Researcher: The target is a DUF234 domain-containing protein from Actinomycetes, possibly a single domain of it: MLEAVGSGERTFSTIAAQAGGAGALPSGTLSPLLHTLQTKRILATDLPLSTKPDTKNKRYRIADPYLRFWLAFLQRGIPLIERGRGDLALERIERSWTTWRGRAVEPVIRESLLRLLPDDRWPHTEAVGGWWNRQNNPEIDLIGADREPVAGTVHFIGSIKWLESHPFGRREYDALARDMLAVPGAEPDTPLVAVSRCGVEDDLPLAAHWGPEDLLRAWQ

The starting design is a nanobody: QVQLQESGGGLVQAGGSLRLSCTYSGQTHRIYSMGWFRQAPGKERETVATIAFNGGLTQYADAVKGRFTISRDNAKDTVYLEMNSLKPEDTAVYYCASKDYSSSSGGFSNWGQGTQVTVSS

This is the structural model for those sequences.
């Protein structure tokens, strides 16, 4: 089970299928195990944040980023390393590294924003989450709202661009502006925001953006 | 607090043109959207046009699409409604309104006093 979550499976059904080997792990077996790991804080759970209730698209993640890295890459690489082919294990890491790091950093960024909010601009924003559908297309990295897991009002919608070496730009903005309308409670004038490690291009019509220094203030 | 002041209303002949202005002041950095609304006697207030401050996206009611244009002059803290090809059914009190980041409901929470537009045949 932990191997399935660590390898990237994050829904109940996909975890059940991979953890069960030749057949899916029975739901009567998997559900108590997931509950136990949540109560022990080994797993965390996330729900899509919008004005629409959604308990069916729950996602599970390994709470500890070191355990998550080991399960995703190192455990699966042991057979290659034992055969003297650590180069192939490293190649697997390199191919998946950007995606893995992106998923690892998003909860930290959401927690950072949650600690910075509410503020003078967003005096009623008390929840920060993400949004996704069953198809995972689109996915929205940031939802600011009055409450969770079901918002009364969506206050802002945003994207995280943390792993790239260039700023959040027009291409990323246009994608966000297109994809935001899939979120229940979004309106065409809903404020758009960005979190970017390398800044934001000039003249993008963002309501706010946060960089590394802004996020560090959240942990003071 | 945001304050809104409309101007430019009046009497105009059918087929004519008119430009409404809405000047905003106060805590204007909190504004993220503005719109023009209208209310004819005995009718409910309806949306005419909106403009998002983020990206300038405009939306129009079907009844005014192609005839009315909403725009913003950031340097003058003013939103305009250019009304062309006016019809008698456009006769109403026109209101300017704004959305503000501090609103918990996410709706238009600040309203002007209104300006009368009368289109005669």
């Amino acid at each position: 089970m932990l191997e399935a979550v660590g390898s990237g499976e994050r829904t109940f059904s996909t975890i059940a299928a991979q953890a069960g080997g030749a057949g899916a792990l029975p739901s009567g077996t998997l559900s108590p195990l997931l509950h136990t790991l949540q109560t022990k804080r080994i797993l965390a759970t996330d729900l899509p944040l919008s004005t629409k209730p959604d308990t069916k698209n729950k996602r599970y993640r390994i709470a500890d980023p070191y355990l998550r890295f080991w399960l995703a890459f190192l455990q699966r690489g042991i057979p290659l390393i034992e055969r003297g082919r650590g180069d192939l294990a490293l190649e697997r890491i390199e191919r998946s590294w950007t995606t893995w790091r992106g998923r690892a950093v998003e909860p930290v960024i959401r927690e950072s924003l949650l600690r910075l909010l509410p503020d003078d601009r967003w005096p009623h924003t008390e929840a920060v989450g993400g949004w996704w559908n069953r198809q995972n297309n689109p996915e929205i990295d940031l939802i600011g709202a009055d409450r969770e897991p079901v918002a009364g009002t969506v206050h802002f919608i945003g994207s995280i661009k943390w792993l790239e070496s260039h700023p959040f730009g027009r291409r990323e903005y246009d994608a966000l502006a297109r994809d935001m309308l899939a979120v229940p409670g979004a309106e065409p004038d809903t404020p758009l925001v960005a979190v970017s490690r390398c800044g934001v291009e000039d003249d993008l019509p963002l309501a706010a953006h946060w960089g590394p220094e802004d996020l560090l203030r959240a942990w003071q | 607090q945001v304050q809104l002041q409309e101007s430019g209303g009046g009497l105009v002949q059918a087929g004519g043109s008119l430009r409404l202005s809405c000047t905003y002041s106060g805590q204007t950095h909190r504004i993220y959207s503005m719109g023009w609304f209208r209310q004819a006697p005995g009718k409910e207030r309806e949306t005419v046009a909106t403009i998002a401050f983020n990206g300038g996206l405009t939306q129009y009611a079907d009844a005014v699409k192609g005839r009315f244009t909403i725009s913003r002059d950031n340097a003058k803290d003013t939103v305009y409604l250019e009304m062309n090809s006016l019809k008698p059914e456009d006769t109403a009190v026109y209101y300017c309104a704004s959305k503000d980041y501090s609103s918990s409901s996410g709706g238009f929470s600040n309203w002007g006093q209104g300006t009368q537009v009368t289109v005669s045949s």

How does it sit, numbering each chain sequentially rather than by an antibody scheme?

Modeller: Mostly against target loops. The binder's Tyr32, Ser33, Ala52 and Lys99 gather around the target's Asp189. CDR2 also meets Pro188 and Pro205, while CDR3 runs past Arg121 to His124 and reaches Thr153. All structures and binding effects here are predictions, not measurements.

Researcher: The binder's Tyr101 lies against the target's Arg121, Trp122, Pro191 and Ala207. Is Y101Q predicted to be the better binder?

Modeller: No, far worse, with no reliable pose. Glutamine probably cannot replace a ring among these largely nonpolar surfaces.

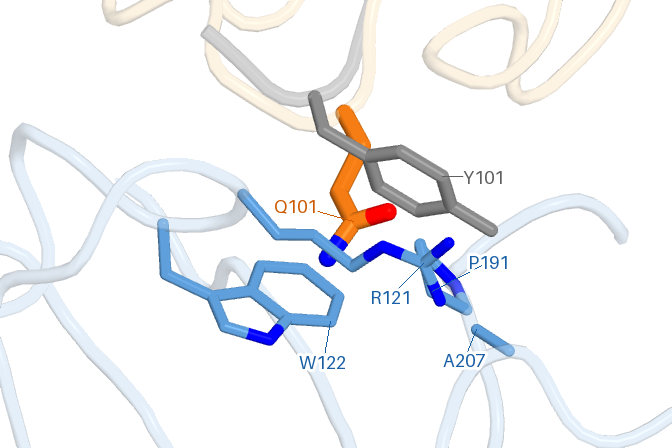
Y101Q, overlaid on the parent's pose near Arg121, Trp122, Pro191 and Ala207, with the old side chain gray, the new orange and target residues blue. Only one of the repeated predictions is pictured each time, with dashes for its possible hydrogen bonds; the text counts only contacts that most of the models share.

Researcher: Ser102 touches the target's Pro123 and makes a backbone hydrogen bond to His124. What does S102R do to binding strength?

Modeller: Predicted strength falls sharply, and the placement becomes uncertain. Arginine may be too bulky, or repelled by the target's Arg121.

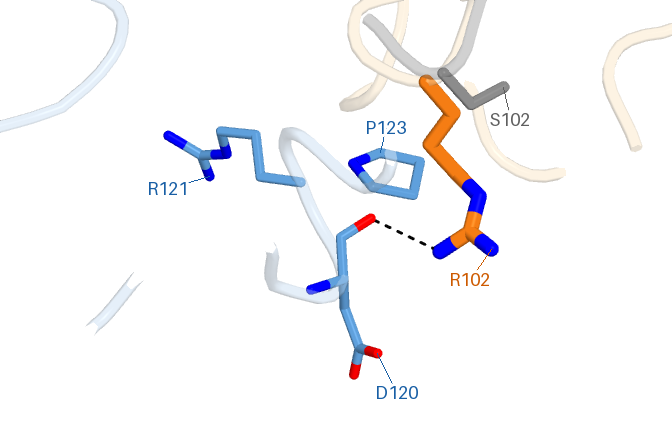
S102R with the target's Asp120, Arg121 and Pro123.

Researcher: Take Y32G, K99F and Y101W together. Tyr32 rests on the target's Asp189 and Pro191, Lys99 forms salt bridges with Glu187 and Asp189, and Tyr101 sits by Trp122. Do they damage binding?

Modeller: Severely, in the prediction, and no dependable pose remains. Losing a ring and the charge pairing could both matter, but the mutations cannot be separated.

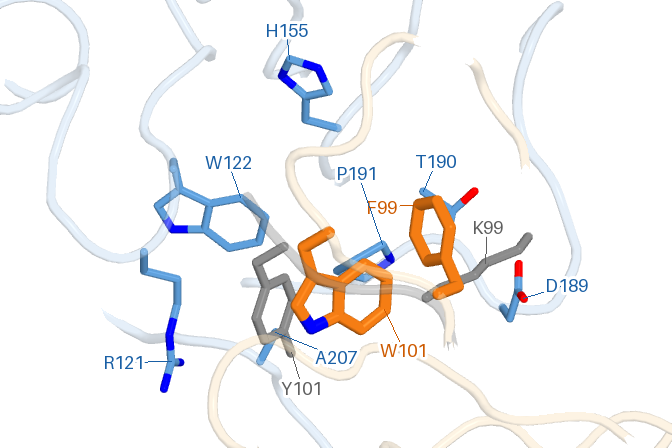
Y101W and K99F, overlaid on the parent's pose near Arg121, Trp122, Asp189 and Pro191.

Researcher: Does Y32M, replacing the ring against Asp189 and Pro191, push affinity up or down?

Modeller: Predicted affinity goes far down, without a settled pose. Methionine is hydrophobic but flexible, so the flat ring may be what suits the proline.

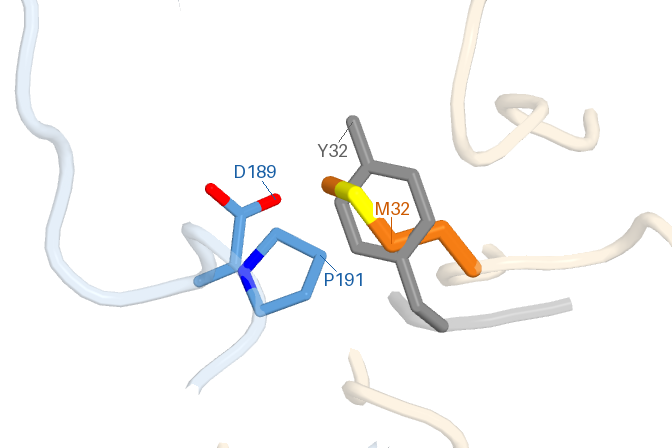
Y32M with the target's Asp189 and Pro191.

Researcher: Ser103 only grazes the target's His124 and His155. Is S103G an improvement?

Modeller: No, it is predicted worse. Glycine holds no lasting contact, and may loosen this stretch of CDR3.

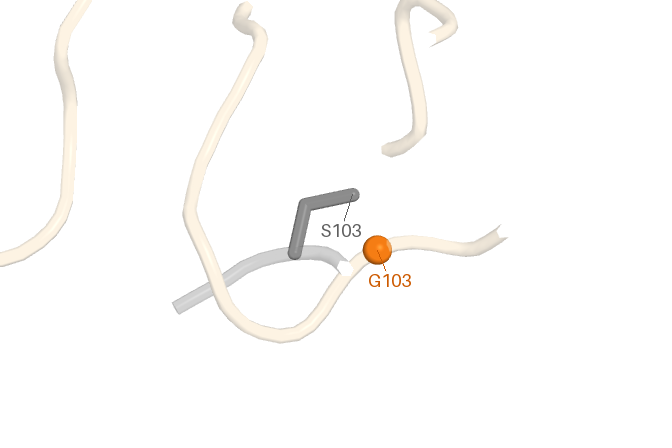
S103G, with no target residue close enough to draw.

Researcher: What is the impact of Y101K, at the ring contacting Arg121, Trp122, Pro191 and Ala207?

Modeller: Computed binding weakens greatly, and the binder finds no convincing position. Like glutamine, lysine lacks a ring, and it would bring positive charge near Arg121.

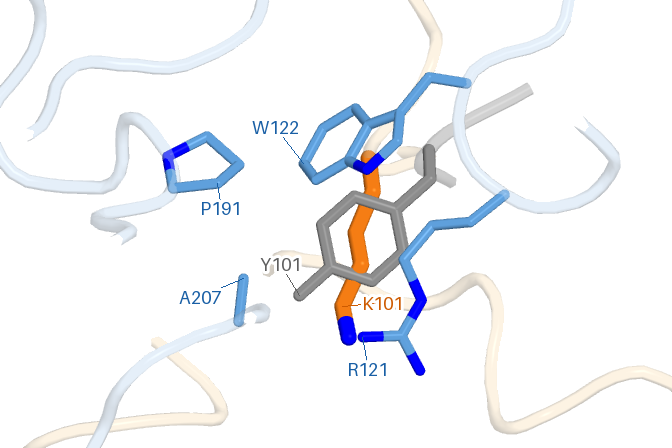
Y101K, overlaid on the parent's pose near Arg121, Trp122, Pro191 and Ala207.

Researcher: Does Y32E, at the tyrosine on Asp189 and Pro191, harm binding?

Modeller: Yes, predicted binding suffers badly, with no trustworthy pose. Asp189 may repel glutamate, though methionine's result suggests that losing the ring is enough.

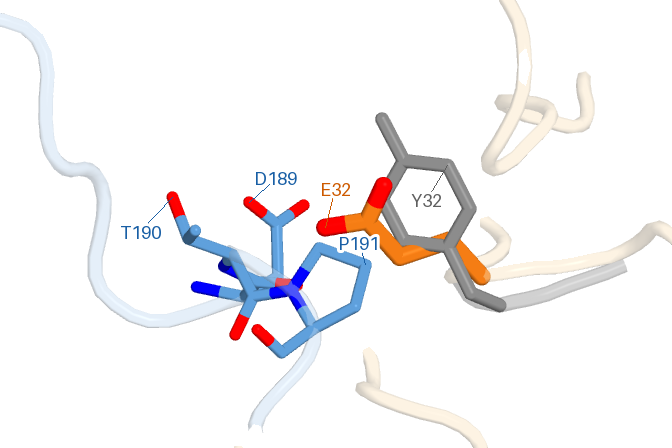
Y32E, overlaid on the parent's pose near Asp189, Thr190 and Pro191.

Researcher: Ser109 has no consistent target contact. Which way does S109G move affinity?

Modeller: Up, by prediction, so this design becomes the parent. Glycine makes no steady contact either, so the interface doesn't explain the gain. Perhaps CDR3 bends more easily.

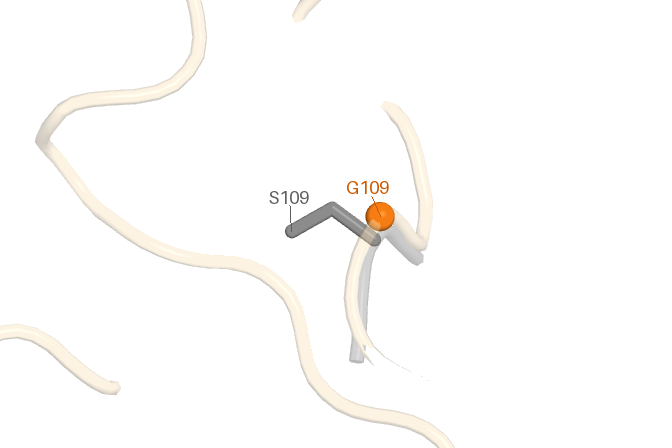
S109G, with no target residue close enough to draw.

Researcher: Gly106 just brushes the target's Thr153. Does G106N make a better binder?

Modeller: Yes, it is predicted better and is carried forward. Asparagine settles against Thr153, plausibly adding contact that glycine could not, although the binder's Ser105 loses a backbone hydrogen bond to that residue.

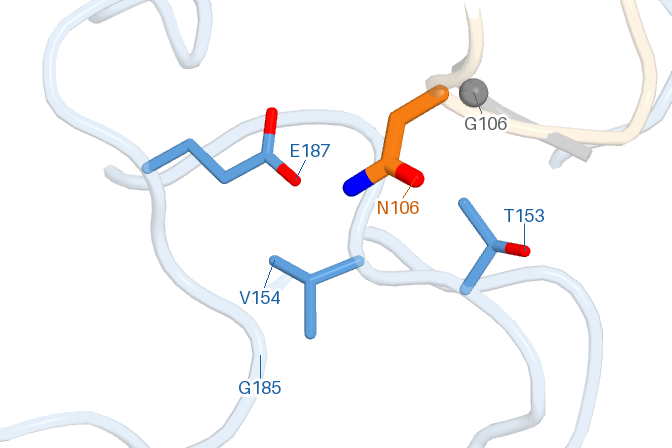
G106N with the target's Thr153, Val154, Gly185 and Glu187.

Researcher: How does Y101F affect binding, given tyrosine's contacts with Arg121, Trp122, Pro191 and Ala207?

Modeller: Predicted strength decreases, so the parent stays. Phenylalanine touches the same residues, leaving the cost of removing the hydroxyl unexplained. The drop is milder than with glutamine or lysine, consistent with a ring being useful.

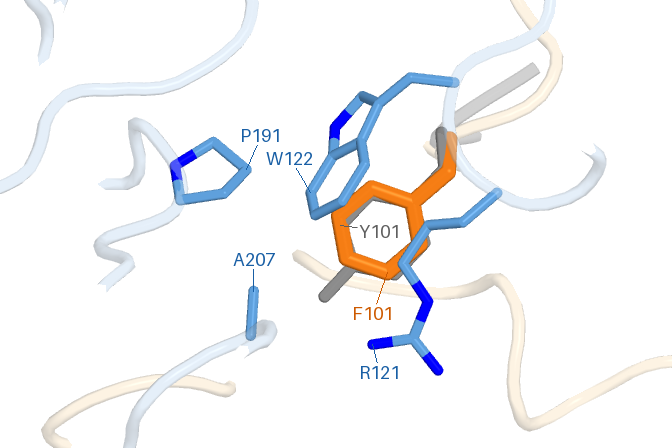
Y101F with the target's Arg121, Trp122, Pro191 and Ala207.

Researcher: Now Y32K, S102G and S105V. Tyr32 meets Asp189 and Pro191, Ser102 meets Pro123 and His124, and Ser105 skims Thr153. Does binding suffer?

Modeller: Heavily, as modelled, and the pose is unresolved. Earlier results make the loss of Tyr32 a suspect, but the other mutations may contribute.

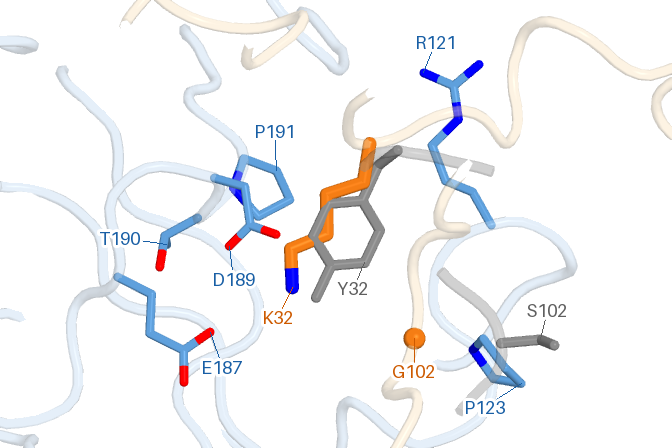
Y32K and S102G with the target's Arg121, Pro123, Asp189 and Pro191.

Researcher: Consider N54Y, Y101F and S104P. In the parent, Asn54 touches Pro205 and Ala207, and Tyr101 has its usual neighbours. Ser104 lies on His124, with backbone hydrogen bonds to Thr153 and His155. Up or down?

Modeller: Predicted affinity goes up, and this is the new parent. Tyr54 spreads over the target's Pro191, Pro205, Leu206 and Ala207, and its backbone bonds to that of Leu192. Phe101 keeps the same neighbours. Pro104 retains His124 and the His155 bond but not the Thr153 one. The binder's Ser102 leaves Pro123, and its Arg30 loses a hydrogen bond to Asp120.

Wider hydrophobic coverage and a stiffer CDR3 are both plausible reasons. Since Y101F alone was unfavorable, the gain probably comes from the other mutations or the combination.

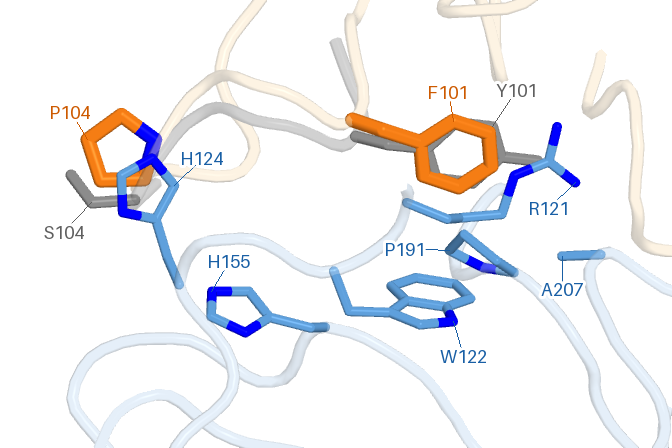
Y101F and S104P with the target's Arg121, Trp122, His124, His155, Pro191 and Ala207.

Researcher: Gln59 rests on the target's Pro188. Is Q59G the better binder?

Modeller: No, it is predicted comparable, and the parent is kept. The contact disappears, so it apparently contributes little.

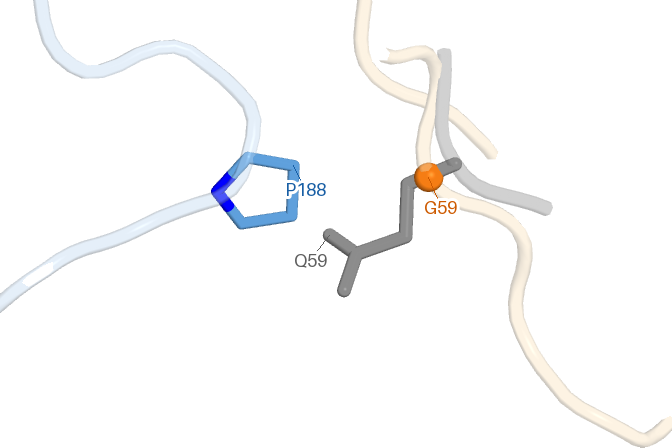
Q59G with the target's Pro188.

Researcher: What is the effect of Y54F, F101Y and P104R? Tyr54 covers the patch around Pro205, Phe101 sits between Trp122 and Ala207, and Pro104 meets His124 and His155.

Modeller: Predicted strength drops steeply. Phe54 loses Pro191 and the Leu192 bond, Tyr101 lacks the Ala207 contact, and Arg104 bonds to Thr153 instead of His155. Gln59 leaves Pro188, while the binder's His29 and Arg30 gain hydrogen bonds to Asp120. The binder may have shifted, but no single mutation can be blamed.

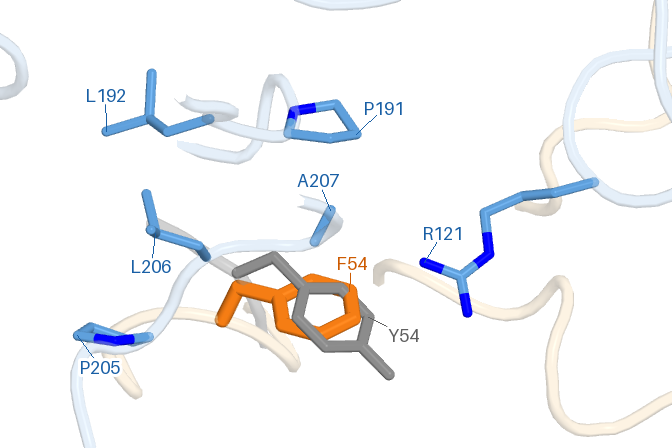
Y54F with the target's Pro191, Leu192, Pro205, Leu206 and Ala207.

Researcher: Are G55S, L57I and S105T damaging together? Gly55 makes a backbone hydrogen bond to the target's Tyr173, Leu57 contacts Leu181 and Pro188, and Ser105 grazes Thr153.

Modeller: No, predicted binding holds about level, and the parent stays. Ser55 only brushes Tyr173, Pro188 and Pro205, Ile57 only Pro188, and Thr105 only Thr153. Tyr54 loses its Leu192 bond and Phe101 its Ala207 contact, while Arg30 gains a bond to Asp120's backbone. The contacts don't explain why these losses cost so little.

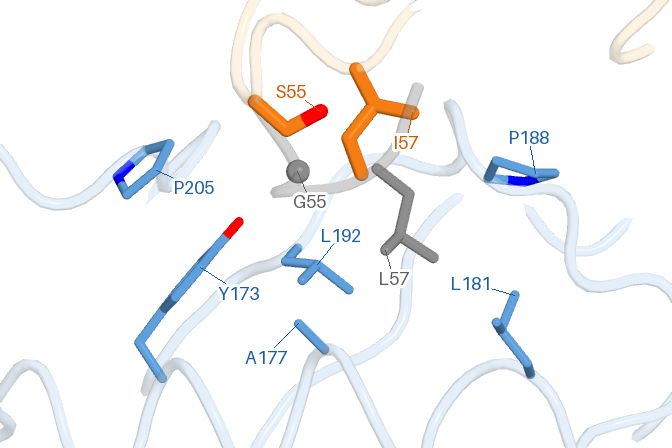
G55S and L57I with the target's Tyr173, Leu181, Pro188 and Pro205.

Researcher: Phe101 contacts Arg121, Trp122, Pro191 and Ala207. Does F101W raise or lower affinity?

Modeller: It lowers predicted affinity greatly. Tryptophan keeps those neighbours and hydrogen-bonds to His155's backbone, and Arg30 gains a salt bridge with Asp120, but Tyr54's Leu192 bond goes. The larger ring may nudge the binder out of its best fit, despite the added bonds.

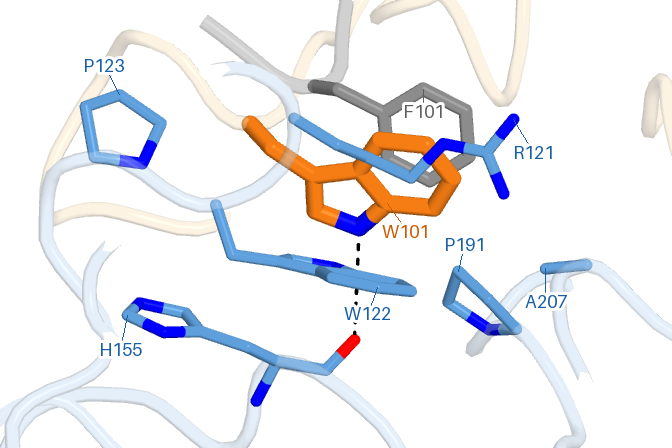
F101W with the target's Arg121, Trp122, His155, Pro191 and Ala207.

Researcher: Is G55A better, at the glycine whose backbone bonds to Tyr173?

Modeller: No, it is predicted worse. Alanine only skims Tyr173 and Pro205, and both the Tyr173 bond and Tyr54's Leu192 bond vanish. Glycine may suit this turn, though serine lost the same bonds and was tolerated alongside other mutations, so that explanation is tentative.

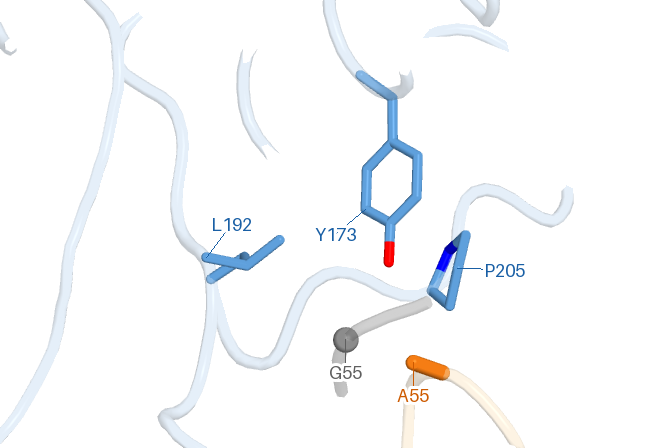
G55A with the target's Tyr173, Leu192 and Pro205.

Researcher: Which design is best overall?

Modeller: The one carrying N54Y, Y101F, S104P, G106N and S109G. It is predicted to bind far better than the start, with a confidently modelled interface: QVQLQESGGGLVQAGGSLRLSCTYSGQTHRIYSMGWFRQAPGKERETVATIAFYGGLTQYADAVKGRFTISRDNAKDTVYLEMNSLKPEDTAVYYCASKDFSSPSNGFGNWGQGTQVTVSS

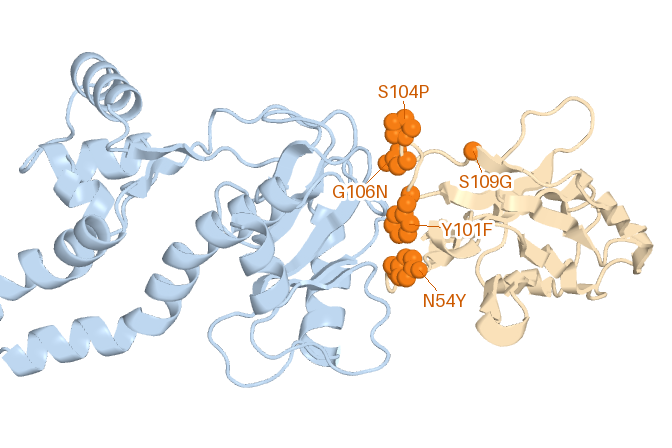
The final complex, with the target pale blue, the binder pale orange and side chains that differ from the start as orange spheres.

Researcher: What does this target want from a binder?

Modeller: The predictions favor aromatic rings around the target's Pro191: tyrosine at binder position 32, tyrosine or phenylalanine at 101, and tyrosine at 54, reaching Pro205 to Ala207. The acidic Glu187 and Asp189 are met by Lys99, with hydrogen bonds from Ser33 to Asp189 and Asn106 to Glu187, although Lys99 and Ser33 were never changed alone.

Along His124 and His155, they favor compact residues: serine at 102 and 103, and proline at 104, though Pro104 and Tyr54 are supported only in combination. Glycine is preferred at 55 and 109, while Gln59 seems dispensable. They argue against non-aromatic replacements at 32 or 101, tryptophan at 101, arginine at 102, glycine at 103 and alanine at 55.